# A nanobody against a DUF1311 protein from Caulobacter

The surface covered by this nanobody is mostly helical, with aromatic rings and small alanines lying among charged and polar side chains. It belongs to a DUF1311 domain-containing protein from Caulobacter sp. 602-2.

Target sequence: MRLVRVAGLFLALFAFSYAEFASAQAVPRAEASSRPEGRCDQASSQAKTFSCYFELAATSRAEVQRAFDRSLESAMALDREFNAHPRAQGAPSASLVNRLKLSQTAWLQYSDAQCGLEGETSFGGSGTDILDAACRYRMNSNRLKELEAARQRLER

Starting nanobody: QVQLQESGGGLVQAGGSLRLSCAASGTIDRIHATGWYRQAPGKEREFVAAIAKRGNTYYADSVKGRFTISRDNAKNTVYLQMNSLKPEDTAVYYCAVYNFSSDQNNEGEYWGQGTQVTVSS

Predicted complex (target, then binder):
Amino acid sequence: MRLVRVAGLFLALFAFSYAEFASAQAVPRAEASSRPEGRCDQASSQAKTFSCYFELAATSRAEVQRAFDRSLESAMALDREFNAHPRAQGAPSASLVNRLKLSQTAWLQYSDAQCGLEGETSFGGSGTDILDAACRYRMNSNRLKELEAARQRLER
Amino acid sequence: QVQLQESGGGLVQAGGSLRLSCAASGTIDRIHATGWYRQAPGKEREFVAAIAKRGNTYYADSVKGRFTISRDNAKNTVYLQMNSLKPEDTAVYYCAVYNFSSDQNNEGEYWGQGTQVTVSS
Repeated sequence: MRLVRVAGLFLALFAFSYAEFASAQAVPRAEASSRPEGRCDQASSQAKTFSCYFELAATSRAEVQRAFDRSLESAMALDREFNAHPRAQGAPSASLVNRLKLSQTAWLQYSDAQCGLEGETSFGGSGTDILDAACRYRMNSNRLKELEAARQRLER
Repeated sequence: QVQLQESGGGLVQAGGSLRLSCAASGTIDRIHATGWYRQAPGKEREFVAAIAKRGNTYYADSVKGRFTISRDNAKNTVYLQMNSLKPEDTAVYYCAVYNFSSDQNNEGEYWGQGTQVTVSS
């Protein structure tokens, strides 16, 4: 009696979500091909796909580094302004610089572990390296957005 | 910091062979992939070959069957053996590595200065 009611509600929810997921896979070809990873996914060989994603990962990583360096400059300026004011006895000095560095180090370790995991879902072969590189491009793209948002907040 | 030194370029007649080397030194933690690229005058830089950390190799169609990429992990050196060279292979050849490190100052992509390969007919 309890199992039938739970199973009925559970199946209805999953069936609805499953149907919506399946129908959402139909992406217009022109929009998919306009994204940088869309060009990589349309490559005619695994070597072209790998080289495409490797270049995206490497280029986007350089963009992340530049964005981090800009955010670091903003954090340094704000730390200097904050630490120039009197503080309560025993209160620690502010260090947005240290927090930003810790955040970046954690992100590097996380993205490497996650992309290693995603690469391994193909259980070897050349697909492993392609999935790893595509993951790194995605991680870098998301991180770039985070760092730009952080910089804007640091610059008030 | 990672430094890359390319070597093995030069002038060779069509049909000849060269072996390029890319030696990595400095603060090396984990090289994730090494790639060879080339740029001819007035053209965009193009992918030539790569070897991933897992050992898989990738080749541009224009060099497949003529070029072989290999790695000596003990020397942190990647080689590009170029056989059956054509005048169209004339370019500056660059190596690039991706060095993973938990130190963000050492993490990332590094490029060599390039080595000239000239193939005369």

All structures and binding outcomes here come from computation, and none has been tested by experiment. Numbering runs sequentially along each chain and follows no antibody scheme. Each candidate carries one replacement in the binder and is compared with the template, the best design so far.

## F100K

Binder Phe100, in CDR3, only grazes target Asp112. Judged against the template, the F100K variant's predicted hold on the target is looser. The candidate has no reliable pose, so the loss cannot be traced to particular contacts.

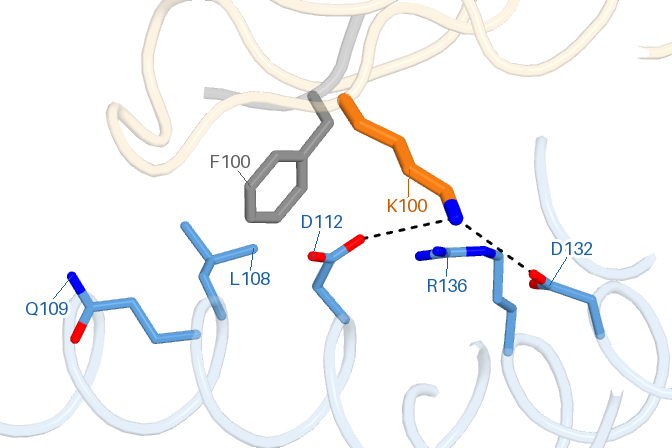
F100K near target Leu108, Asp112, Asp132 and Arg136, with the old side chain gray, the new one orange and target residues blue. The close-ups each come from a single predicted structure, whose polar contacts are dashed; only those that persist from model to model count as bonds in the text.

## H32R

Binder His32, in CDR1, rests on target Asp132 and hydrogen-bonds to it. The prediction flags H32R as probably neutral for affinity. In a shifted pose, the arginine meets target Phe54 and forms a salt bridge with Asp132, but also approaches the positive Arg136. Attraction and repulsion may cancel, and binder Tyr58 also stops packing against target Ser126.

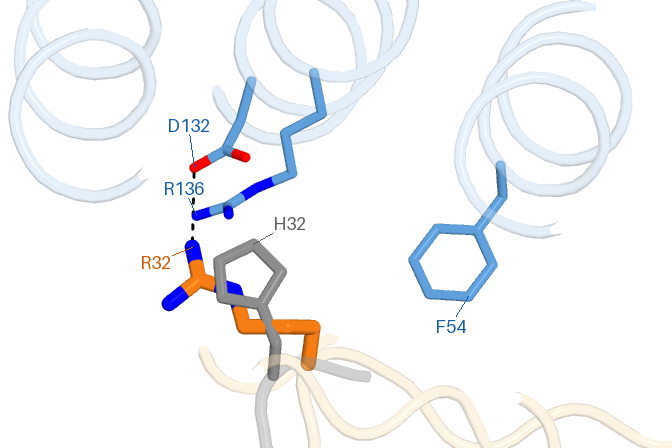
H32R with target Phe54, Asp132 and Arg136.

## S101G

Binder Ser101, in CDR3, makes marginal contact with target Leu108. With this replacement, predicted binding improves. The pose shifts, and the glycine has no steady partner on the target. Glycine allows backbone angles that are difficult for serine, so it may help the loop settle differently. S101G enters the template.

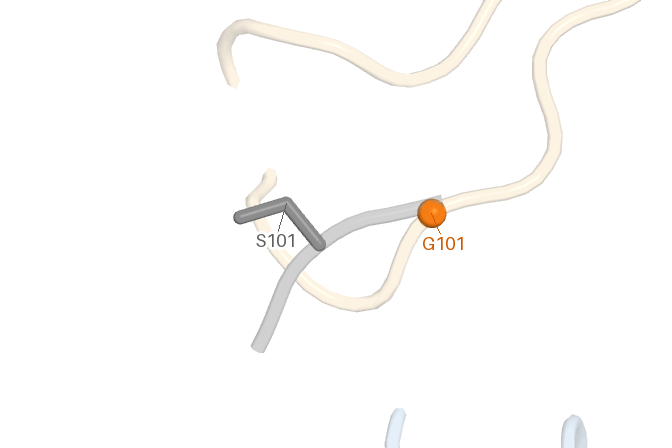
Close-up of S101G, with no target residue near enough to be drawn.

## Y98F

Binder Tyr98, in CDR3, now lies against target Phe54 and Ala58. For the Y98F variant, computed binding stays about the same. Phenylalanine keeps both contacts, suggesting that the ring matters more than the hydroxyl. Binder Arg54 and Ser102 gain packing against target Asp132 and Leu108, respectively, without net benefit.

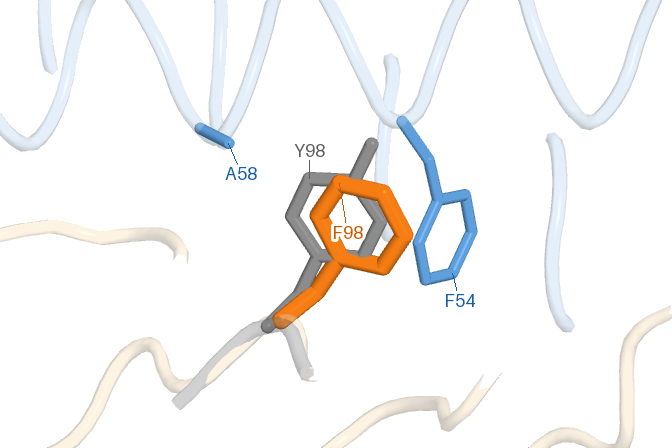
Y98F with target Phe54 and Ala58, the old binder laid onto the new pose.

## Y59D

Binder Tyr59, in CDR2, just brushes target Ala47. With Y59D, the modelled association seems to hold. Aspartate makes the same faint contact, and the position is probably too peripheral for even this sharp change of chemistry to register.

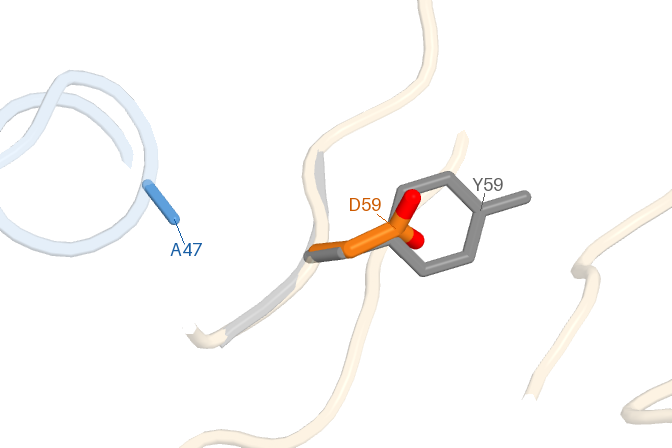
Y59D beside target Ala47, the old binder laid onto the new pose.

## Q104Y

Binder Gln104, in CDR3, leans on target Leu108. Relative to the template, the Q104Y variant is predicted to hold the target more loosely. The tyrosine reaches target Phe68, Lys101, Gln104 and Leu108, but the pose shifts. Accommodating the ring may cost more elsewhere than its broader contact returns.

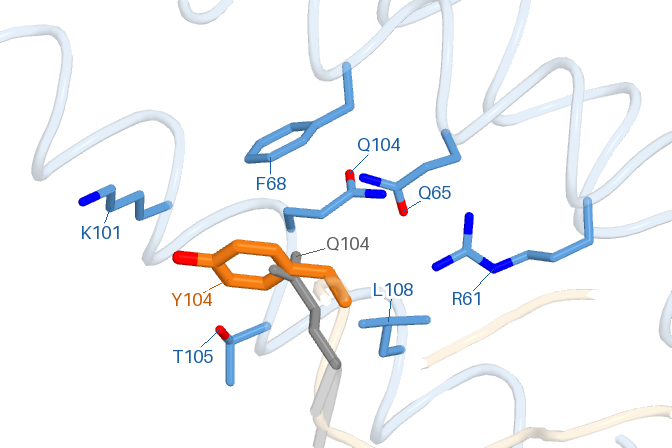
Q104Y among target Gln65, Phe68, Lys101, Gln104 and Leu108.

## H32D

In the current pose, binder His32 packs against target Arg136 and hydrogen-bonds to it. The prediction flags H32D as a possible affinity gain.

The aspartate only skims target Phe54 and forms no salt bridge. Elsewhere, framework Tyr37 of the binder gains a hydrogen bond to target Ser51, while binder Gln104 trades its packing on target Leu108 for a backbone hydrogen bond to Gln65. A shorter side chain may let the surfaces seat better, and a negative charge may suit the vicinity of target Arg136. H32D joins S101G in the template.

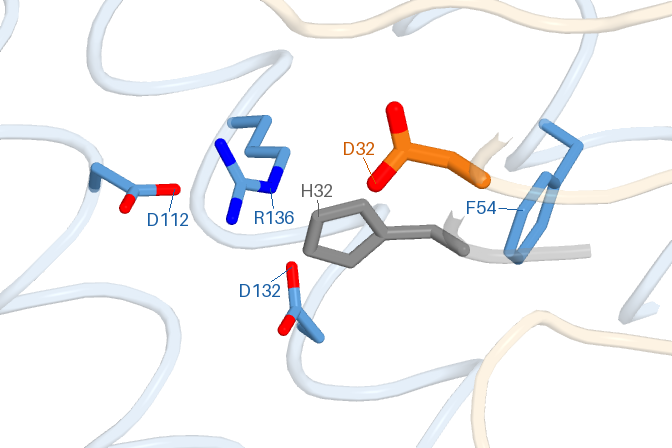
H32D with target Phe54, Asp112, Asp132 and Arg136.

## E109R

Binder Glu109, in CDR3, sits against target Ala58. On reversing its charge, predicted binding is essentially unaffected. The arginine forms a salt bridge with target Glu55, which also gains packing and a hydrogen bond from binder Tyr98. These polar interactions may do little more than repay the cost of displacing water.

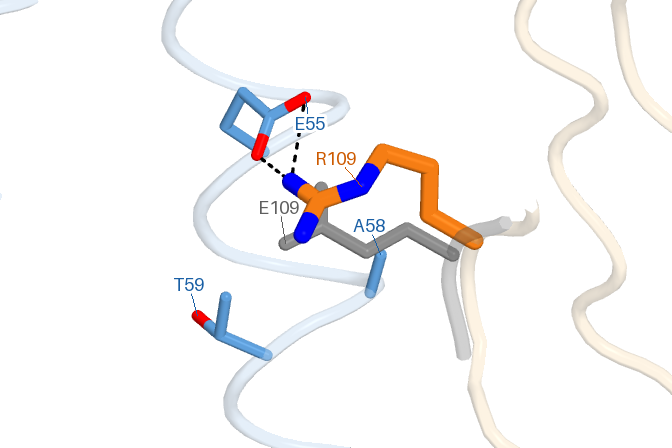
E109R with target Glu55, Ala58 and Thr59.

## Q104K

Binder Gln104 now hydrogen-bonds to target Gln65 through its backbone. For the Q104K variant, binding is expected to persist unchanged. The lysine has only glancing contact with target Gln65 and Asp69, so the hydrogen bond appears dispensable. A flexible chain may be easier to accommodate here than the tyrosine ring.

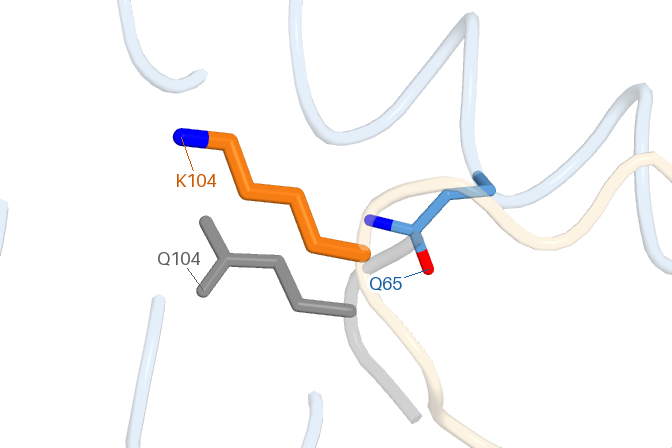
Q104K beside target Gln65.

## F100W

Binder Phe100 now nestles among target Phe54, Ala57, Ala58 and Arg136. With F100W, the modelled association seems to deteriorate. Tryptophan touches the same residues, but the hydrogen bond from binder Tyr37 to target Ser51 disappears. The larger ring system may prop the surfaces slightly apart.

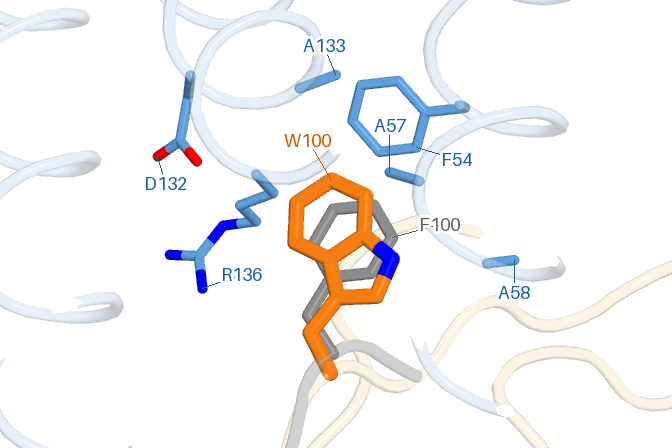
F100W among target Phe54, Ala57, Ala58 and Arg136.

## F100M

Methionine next replaces binder Phe100 in the same cluster of target Phe54, Ala57, Ala58 and Arg136. Judged against the template, its predicted hold is looser. Contact with target Ala58 is lost. Although hydrophobic, the slender chain probably fills this space less well than a flat ring.

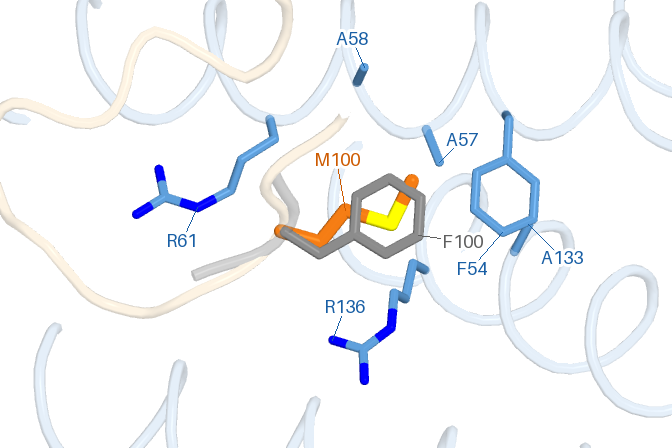
F100M among target Phe54, Ala57, Ala58 and Arg136.

## Y58R

Binder Tyr58, in CDR2, packs against target Gln46, Ala47, Phe50 and Asp129, and hydrogen-bonds to Asp129 and the Ser126 backbone. The prediction flags Y58R as a large affinity loss.

Arginine keeps the contact with target Phe50 and the bond to Ser126, hydrogen-bonds to Gln46 and forms a salt bridge with Asp129. However, it no longer packs against Gln46, Ala47 or Asp129. Tyrosine probably suits this site because its rigid ring covers the surface while positioning the hydroxyl, a combination that charge pairing does not replace.

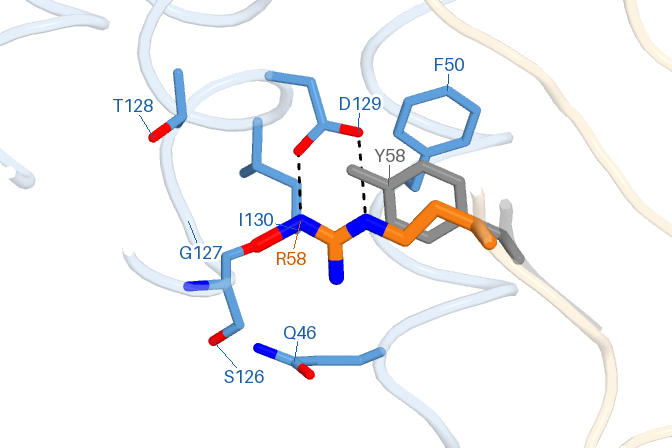
Y58R with target Gln46, Phe50, Ser126 and Asp129.

## A33S

Binder Ala33, in CDR1, sets its methyl group against target Phe54. As for A33S, predicted binding suffers greatly.

Serine still touches the ring, but the pose shifts. Binder Arg30 loses its salt bridge to target Asp112, and binder Tyr37 switches its hydrogen bond from target Ser51 to Glu55. New packing by binder Ser102 and Glu107 does not compensate. A hydroxyl is probably costly to bury against this nonpolar surface.

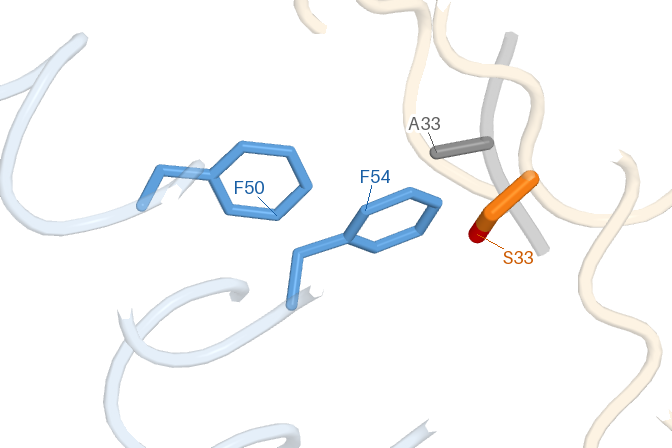
A33S beside target Phe50 and Phe54.

## F100Y

This candidate adds a hydroxyl to binder Phe100, which contacts target Phe54, Ala57, Ala58 and Arg136. For the F100Y variant, predicted binding deteriorates sharply. The contacts are unchanged and do not explain the loss. The hydroxyl may be crowded or lack a partner; taken with tryptophan and methionine, this suggests a site selective for both shape and nonpolar character.

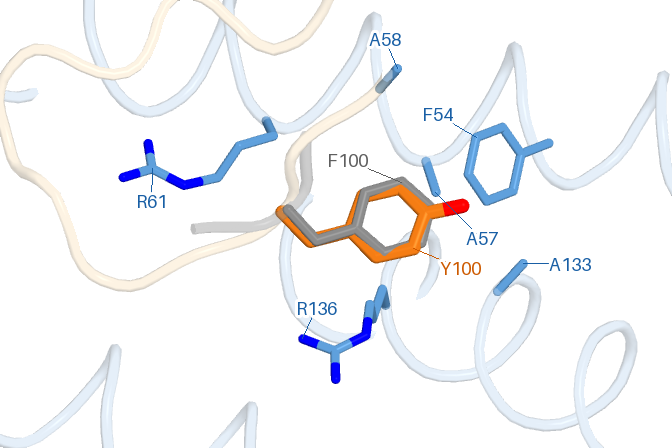
F100Y among target Phe54, Ala57, Ala58 and Arg136.

## E107P

Binder Glu107, in CDR3, lightly touches target Ala58 and Ala62. With E107P, the modelled association seems to improve.

Proline packs against target Arg61 and Gln65. Binder Phe100 also reaches target Arg61, binder Tyr98 meets target Glu55, and binder Ser102 hydrogen-bonds to target Asp112. In exchange, binder Phe47 leaves target Phe50, and binder Gln104 loses its backbone bond to target Gln65. Proline restricts the backbone and may hold CDR3 in a shape that fits the helices. E107P enters the template.

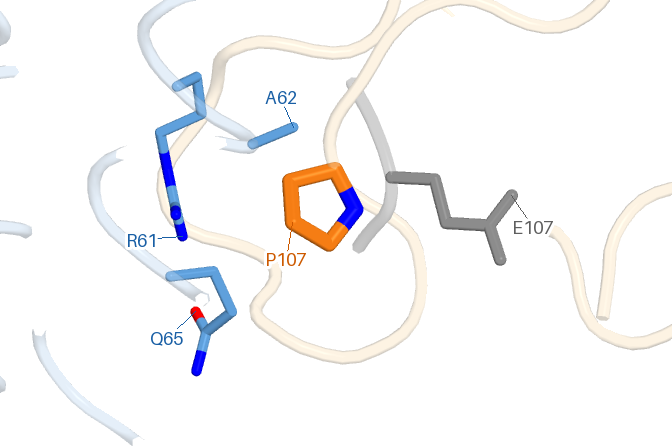
E107P with target Arg61, Ala62 and Gln65.

## G108F

Binder Gly108, next to the proline, scarcely meets target Ala58 and Ala62. Compared with the template, the G108F variant's predicted hold is looser. The ring covers target Arg61, Ala62 and Gln65, and binder Phe47 and Glu109 gain packing. However, binder Tyr37, Ala52 and Tyr98 lose contacts with target Ser51, Phe50 and Glu55, respectively. Added bulk seems to unsettle the fit elsewhere.

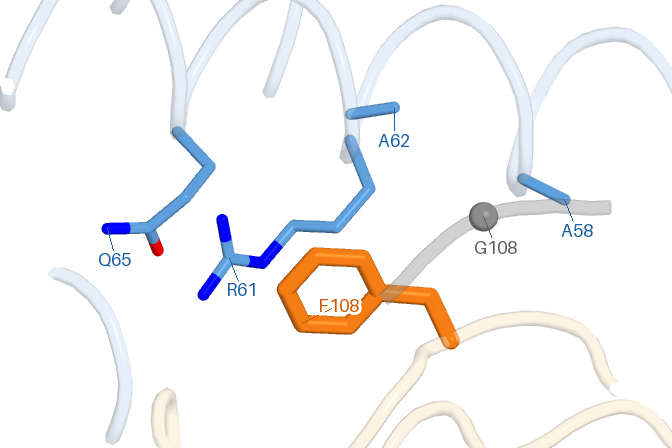
G108F with target Ala58, Arg61, Ala62 and Gln65.

## N56L

Binder Asn56, in CDR2, rests on target Asp129 and hydrogen-bonds to it and to the Gly125 backbone. The prediction flags N56L as a possible affinity loss. Leucine merely packs against target Ser126, and binder Tyr37, Ala52 and Arg54 each lose a contact, despite gains by Phe47, Phe100 and Gln104. Similar in size to asparagine but lacking its amide, leucine probably leaves this polar patch unsatisfied.

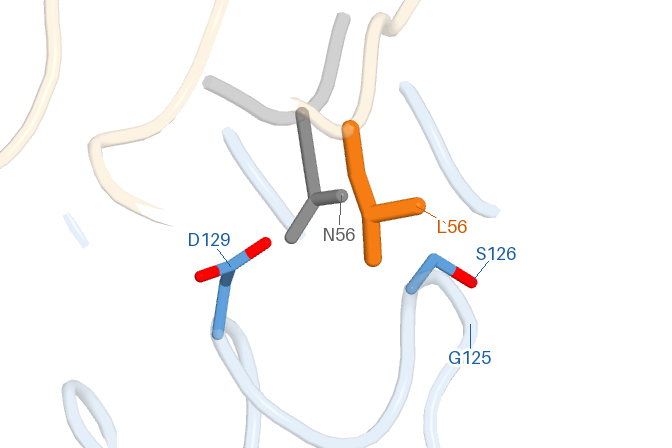
N56L with target Gly125, Ser126 and Asp129.

## E109R with Pro107 present

Binder Glu109 now touches target Thr59 and lies near the like-charged Glu55. On this template, predicted binding is essentially unaffected by E109R. Arginine again forms a salt bridge with target Glu55. Binder Phe100 and Gln104 gain hydrogen bonds, while binder Ser102 loses one to target Asp112. The repeated result suggests that charge at this position matters little.

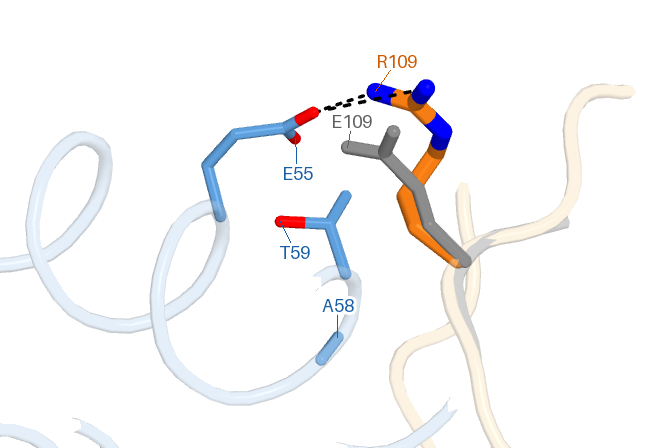
E109R with target Glu55, Ala58 and Thr59.

## The resulting design

The best design carries H32D, S101G and E107P. It is predicted to bind far better than the starting nanobody, with a confidently modelled interface.

Final nanobody: QVQLQESGGGLVQAGGSLRLSCAASGTIDRIDATGWYRQAPGKEREFVAAIAKRGNTYYADSVKGRFTISRDNAKNTVYLQMNSLKPEDTAVYYCAVYNFGSDQNNPGEYWGQGTQVTVSS

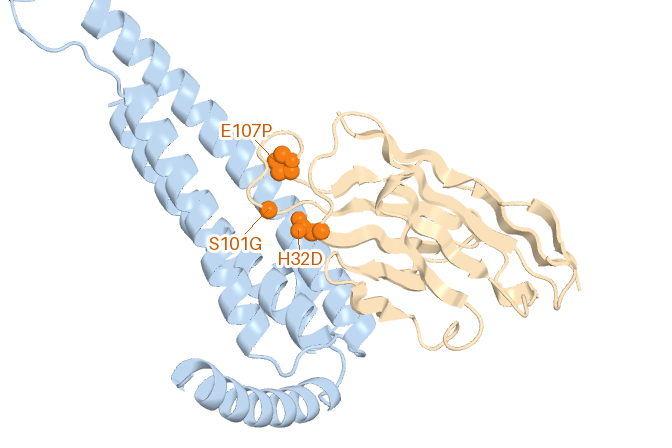
The whole final complex, with the target pale blue, the binder pale orange and side chains that differ from the start as orange spheres.

## What this target wants from a binder

Around target Phe54, the predictions favor closely fitted nonpolar groups: alanine at binder position 33 and phenylalanine at 100, with either tyrosine or phenylalanine at 98. Around target Asp129, they favor the hydrogen bonds of binder Asn56 and the ring and hydroxyl of Tyr58. Binder Arg54 adds salt bridges to target Asp129 and Asp132, although its importance is untested.

The predictions also favor aspartate at binder position 32, glycine at 101 and proline at 107, probably through their effects on overall fit. Binder positions 59 and 109 tolerate the charge changes tried, and new salt bridges bring no clear advantage. The replacements to avoid are those that add a hydroxyl at 33 or 100, change the shape at 100, remove the amide at 56 or the ring at 58, or place aromatic bulk at 104 or 108.